Side-chain swaps in a minibinder against thiamine diphosphokinase

The target was thiamine diphosphokinase from Eubacteriales, or possibly one domain of it. The binding site lay on loops and strands toward its C-terminal end, where hydrophobic side chains sat among exposed backbone groups. All structures were modeled, so every effect on binding is a prediction and not a measurement.

Target sequence: MKVLILTNGEYGDYSFCQEESHYDRVICADRGICHARALGITPDLIVGDFDSGSEEDLTYFESQGIRVLRFKPEKDETDTEIAVQQAIEMGAKEVDIYGGLGSRLDHSLANIHLLYPLLKRGISGRLLNPNNSVSLAMHQCIIKGEKGDLVSLIPFAGDVEGVTTTGLAYALHNATIPIGTSLGISNYLLGQVAEVTMKKGVLIVIKAND

Starting binder, 75 residues in three helices: SEAERFEEVNRNIAEADPETQRENNQISQRARAQVRAVARASGGGKGRAARRALRQIPQSYKRQREDLVRRRQQQ

Predicted structure:
Amino acid sequence: MKVLILTNGEYGDYSFCQEESHYDRVICADRGICHARALGITPDLIVGDFDSGSEEDLTYFESQGIRVLRFKPEKDETDTEIAVQQAIEMGAKEVDIYGGLGSRLDHSLANIHLLYPLLKRGISGRLLNPNNSVSLAMHQCIIKGEKGDLVSLIPFAGDVEGVTTTGLAYALHNATIPIGTSLGISNYLLGQVAEVTMKKGVLIVIKAND
Amino acid sequence: SEAERFEEVNRNIAEADPETQRENNQISQRARAQVRAVARASGGGKGRAARRALRQIPQSYKRQREDLVRRRQQQ
Repeated sequence: MKVLILTNGEYGDYSFCQEESHYDRVICADRGICHARALGITPDLIVGDFDSGSEEDLTYFESQGIRVLRFKPEKDETDTEIAVQQAIEMGAKEVDIYGGLGSRLDHSLANIHLLYPLLKRGISGRLLNPNNSVSLAMHQCIIKGEKGDLVSLIPFAGDVEGVTTTGLAYALHNATIPIGTSLGISNYLLGQVAEVTMKKGVLIVIKAND
Repeated sequence: SEAERFEEVNRNIAEADPETQRENNQISQRARAQVRAVARASGGGKGRAARRALRQIPQSYKRQREDLVRRRQQQ
């Protein structure tokens, strides 16, 4: 099962959304409903507190019988956290999140951290925007893209050991990427596929393009 | 093919001793640092001179790794 989460951040011109061809379920978090409507996507679930702001898009989907999970504003979890939890409960094996990367760095970093509960459960999670694909990996990661796409490998919680790469321009073989260094930054794809393996640790894997 | 030769070098280094793998990683790190230095000096890699350097760095990198494999095989 592949689940899409639409949150309220920045999507740009939406062209990147149309390149992904298939999702079994769609969850909208809060104002992500505006993006779903603009994209012509019908969500399976809408989550949020909805105590203020524009209600036109919410009314639109409610009139179609779309399930809405409302929660009180005083809950500690963010709308995106709840959406991730709902994706896990639906039995997701793959989760893509649109709108989780934006100009507020604190929000973007928090959303990258939400990929960790997915990783721990063996669920493939990604944050996507027009220029970036962000995931977490342990043991092995396959990176798909186009020749010249930038690839950065960043330690998530500590040193990453035994890093070996194929399909990247600057090859690593059984390398340690220490936390706090730039060793894994600014590599790039030589073709459409790269592989990264590691013996210990967790990498943030960022594929980017201009 | 150039892509096939690049992968052959990767296989040879992957099967090599830890010292050879460490040398490869240092070659890769230096090449990446050169790319970053060119980009920083030229505002993101723009301009004819910057584009020429960015083409030449990968070629030098490839030759250095081929030399590493050749030296190891001669030992």

At the start, binder helix 2 ran along target Y170 to A175 and reached S182 to I185. Helix 1 touched target H173 and L190, while helix 3 met Y170 and A171. Each design was made from, and compared with, the best design so far.

Design 1. The swap A31L in helix 2 was predicted to diminish binding. The alanine had rested against target Y170, and with leucine the binder could not be placed reliably. The space beside that ring was probably too tight for the larger side chain.

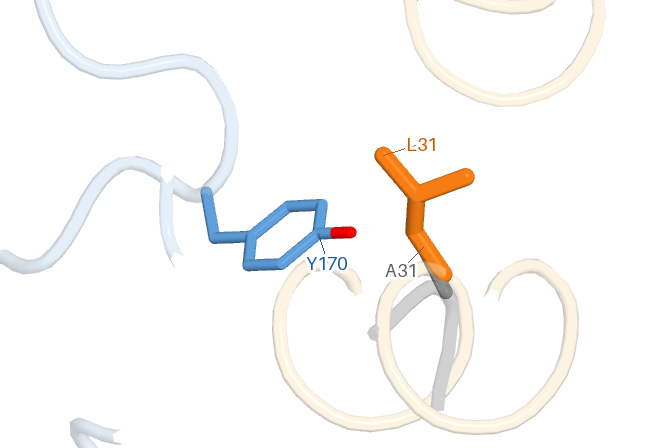
A31L beside target Y170, with the old side chain in gray, the new one in orange and the target in blue. In every panel, a dashed line is a polar contact in that particular model; the text goes by what most predictions agree on, which may be fewer bonds.

Design 2. P58Y in helix 3 was predicted to boost binding and was carried forward. Proline had only grazed target Y170 and Y188, whereas tyrosine packed against A169 and Y170. Binder Y61 gained a hydrogen bond to the target A169 backbone, although binder N10 lost its contact with H173 and binder S28 its bond to A171. The aromatic ring likely covered surface that proline could not reach.

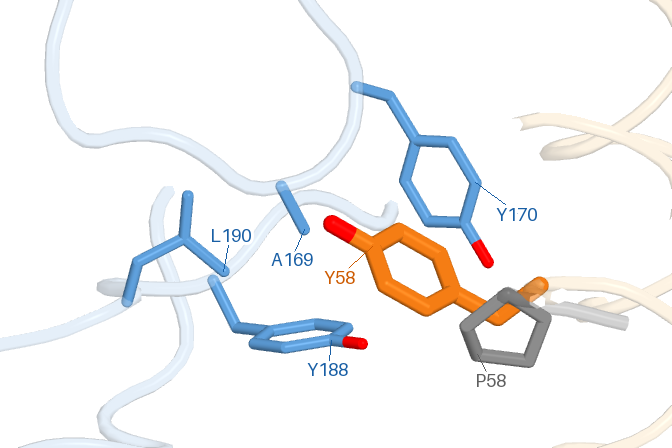
P58Y with target A169, Y170, Y188 and L190.

Design 3. Pairing F6M in helix 1 with R32S in helix 2 left predicted binding about the same, and neither was kept. Methionine lost the phenylalanine's contact with target L190. Serine gave up the arginine's packing on target Y170, L183 and S186 and its bonds to the L183 and I185 backbone, while binder S28 regained its bond to A171. These contacts did not explain why the losses cost so little.

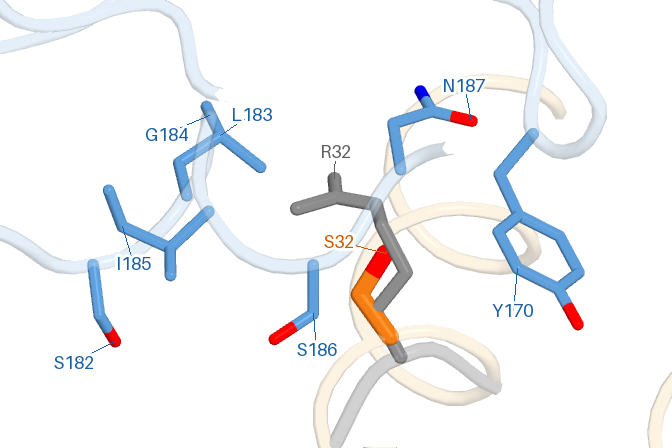
R32S with target Y170 and S182 to N187.

Design 4. A14K in helix 1 made no appreciable difference to predicted binding and was dropped. Alanine and lysine both only brushed target H173, suggesting that the added charge found no partner at this edge of the site.

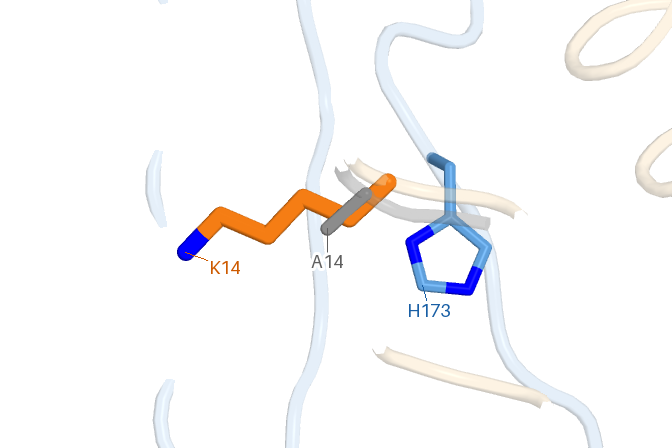
A14K near target H173.

Design 5. Binding was predicted to diminish with Y61N in helix 3. Tyrosine had packed against target A169 and Y170 and hydrogen-bonded to the backbone of A169 and A171, but asparagine kept only the Y170 contact. Among other shifts, binder Y58 traded target Y170 for L190. Although polar, asparagine was probably too short to reach the same backbone groups.

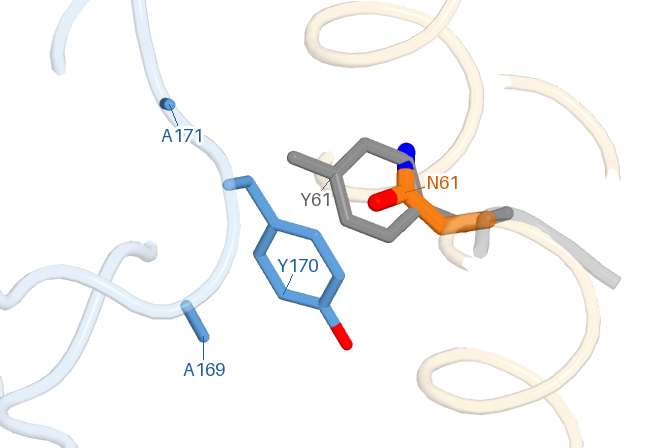
Y61N with target A169, Y170 and A171.

Design 6. With R65I in helix 3, predicted binding was essentially unchanged, and arginine stayed. It had only skimmed target A171 and H173, and isoleucine made no lasting contact. Elsewhere, binder N24 and S28 gained interactions while F6, R32 and Y61 lost some, changes that may have offset one another.

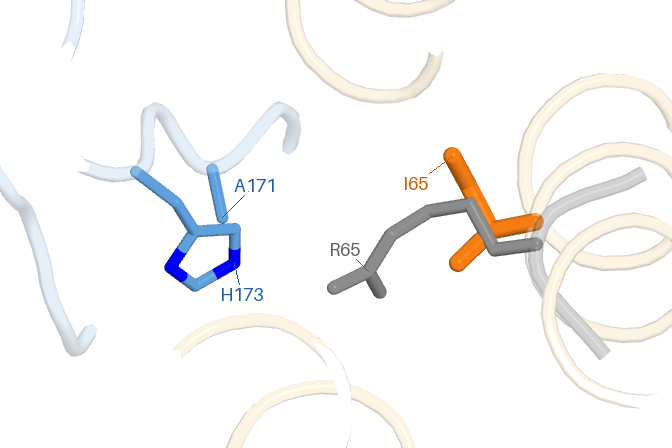
R65I near target A171 and H173.

Design 7. R32Y in helix 2 was predicted to diminish binding. Tyrosine lay against target Y170, L183, G184, I185 and N187 and hydrogen-bonded to N187, but lacked the arginine's bonds to the L183 and I185 backbone. Broader contact thus brought no benefit, perhaps because a rigid ring fitted this loop poorly.

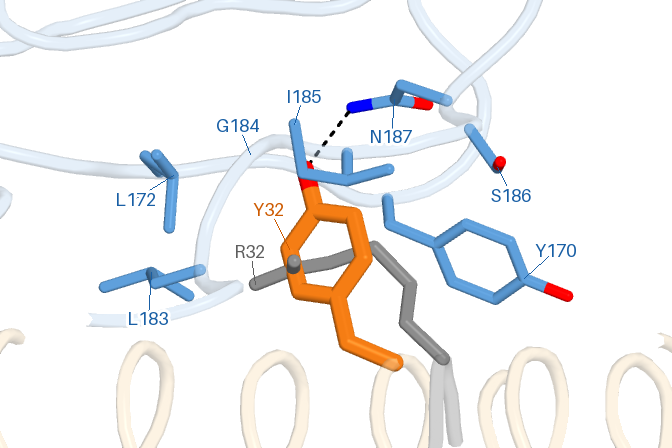
R32Y with target Y170, L172 and L183 to N187.

Design 8. Together, Y58V and Y61V in helix 3 were predicted to diminish binding sharply. Both tyrosines had covered target A169 and Y170, with Y61 also bonding to the backbone, and without them no dependable binding pose emerged. Valine is short, lacks a hydroxyl and favors helices poorly, any of which could have mattered at either position.

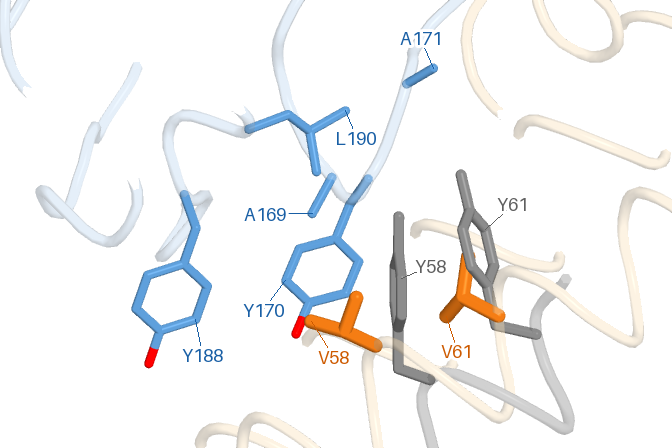
Y58V and Y61V with target A169, Y170, A171, Y188 and L190.

Design 9. A14G in helix 1 was predicted to leave binding much as it was and was not retained. Glycine, like alanine, scarcely reached target H173, and the loss of binder R32's packing against target L183 carried no evident cost.

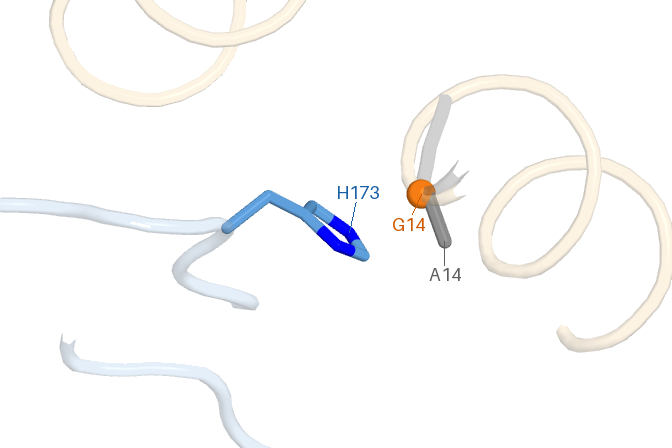
A14G near target H173.

Design 10. S28R in helix 2 was predicted to diminish binding greatly. Serine had sat in light contact with target Y170, A171 and L172, and with arginine the binder's placement became uncertain. The light contact probably reflected a small residue in a confined space, with no room for a long, charged one.

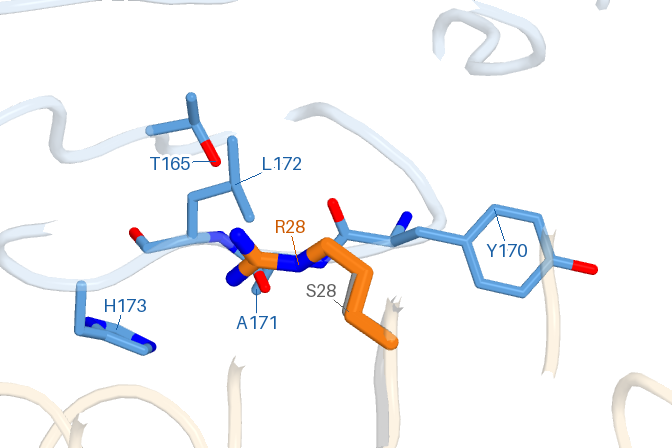
S28R, laid onto the earlier design's pose, with target T165 and Y170 to H173.

Design 11. Combining N24Q in helix 2 with Y61L in helix 3 was predicted to diminish binding severely. Both original residues had hydrogen-bonded to the target A171 backbone, and the variant gave no reliable complex. Leucine's side chain cannot make such a bond and glutamine may have overshot it, but their effects could not be separated.

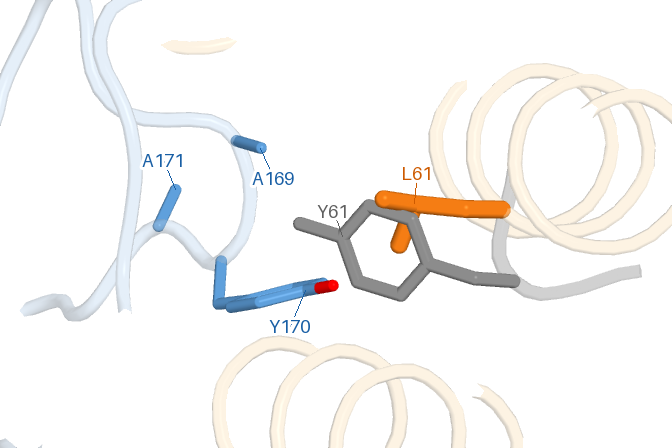
Y61L with target A169, Y170 and A171.

Design 12. R32M in helix 2 was predicted to boost binding greatly and joined P58Y in the best design so far. Methionine gave up the arginine's backbone bonds and packed against target Y170, S186 and N187. Binder R36 now touched target S182 and bonded to the I185 backbone, and binder S28 regained its bond to A171. A flexible, nonpolar chain plausibly filled this space better than arginine, serine or tyrosine, leaving R36 to satisfy the loop's polar groups.

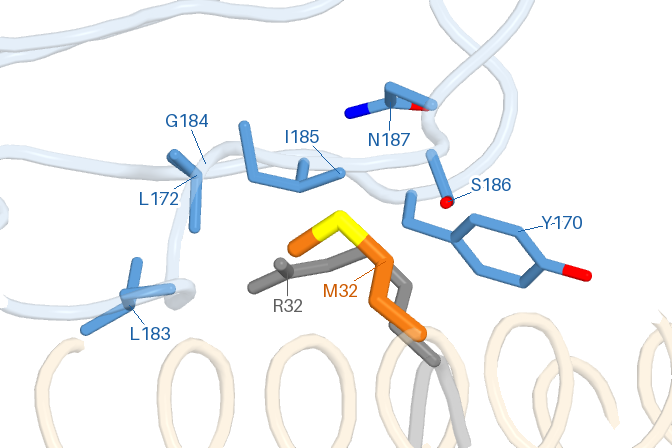
R32M with target Y170, L172 and L183 to N187.

Design 13. The helix 2 swaps Q29F and A39R were together predicted to boost binding, and both were kept. Glutamine had packed only against target L183, whereas phenylalanine covered the hydrophobic patch of L172, A175 and L183. Where alanine had made no stable contact, arginine lay against target L150 and formed a salt bridge with D210. Either swap or both could have supplied the gain.

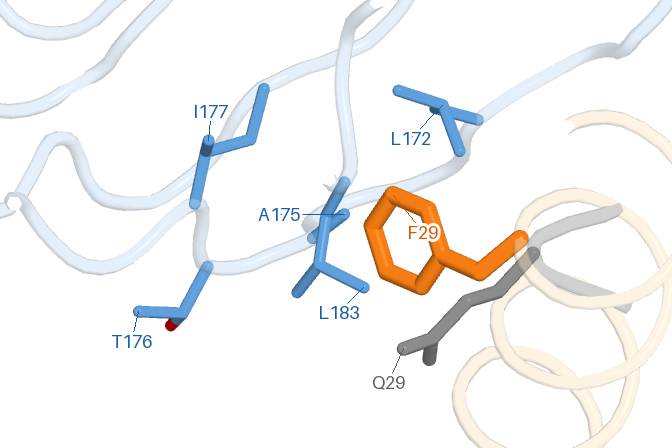
Q29F with target L172, A175, T176, I177 and L183.

Design 14. Predicted binding held about level with Y58F in helix 3, so tyrosine remained. Both rings packed against target A169 and Y170, which suggested that the hydroxyl contributed little here.

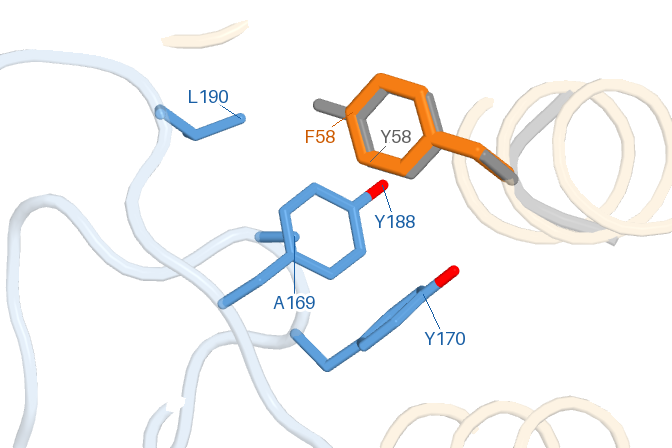
Y58F with target A169, Y170, Y188 and L190.

Design 15. S28F in helix 2, made with K46N in a binder loop, was predicted to diminish binding steeply. Serine had by now packed against target Y170 and bonded to the A171 backbone, while lysine had only grazed D210. The variant had no well-defined pose. Crowding at position 28 was the likelier cause, given design 10, although K46N was not tested alone.

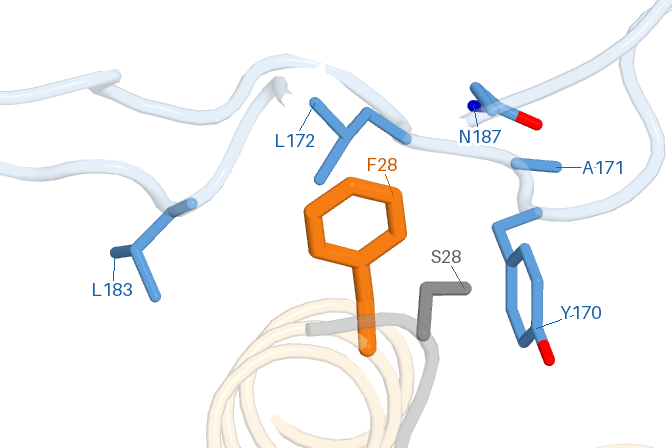
S28F with target Y170, A171, L172, L183 and N187.

Design 16. A14L in helix 1 and R65W in helix 3 were jointly predicted to diminish binding by a wide margin. Leucine packed against target H173, which alanine had only brushed, while tryptophan lost the arginine's faint contacts with A171 and H173. Despite gains elsewhere, binder F6 left target L190, and binder Y61 lost its packing and bond to A169. Similar losses were tolerated in design 6, so the contacts did not fully explain the drop.

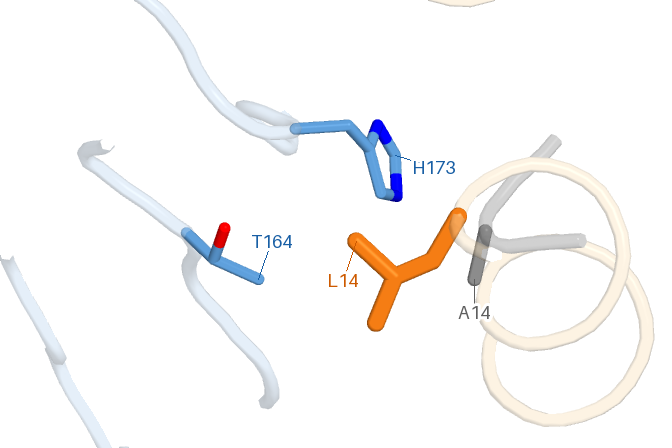
A14L with target T164 and H173.

The best design overall was design 13, carrying Q29F, R32M, A39R and P58Y. Its interface was modeled with confidence, and it was predicted to bind far better than the starting binder.

Final sequence: SEAERFEEVNRNIAEADPETQRENNQISFRAMAQVRAVRRASGGGKGRAARRALRQIYQSYKRQREDLVRRRQQQ

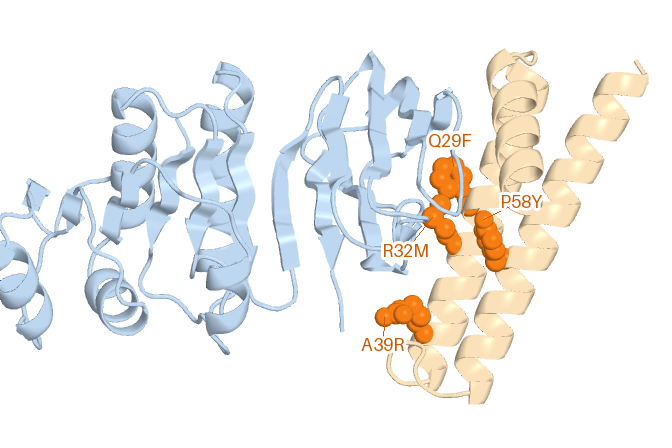
The final complex, with the target in pale blue, the binder in pale orange and the side chains changed from the start as orange spheres.

The predictions favored a binder that surrounded target Y170 and hydrogen-bonded to the nearby backbone. On the binder, this meant an aromatic ring at 58, tyrosine at 61, flexible nonpolar methionine at 32, and small residues at 28 and 31. Binder N24, N25, S28, R36 and Y61 supplied the backbone bonds. Phenylalanine at 29, on the target's hydrophobic patch, and arginine at 39, opposite target D210, were favored as a pair. Binder positions 14 and 65 tolerated the single swaps tried, but not leucine and tryptophan together. The predictions also argued against bulk at 28 or 31, tyrosine at 32 and shorter side chains at 61.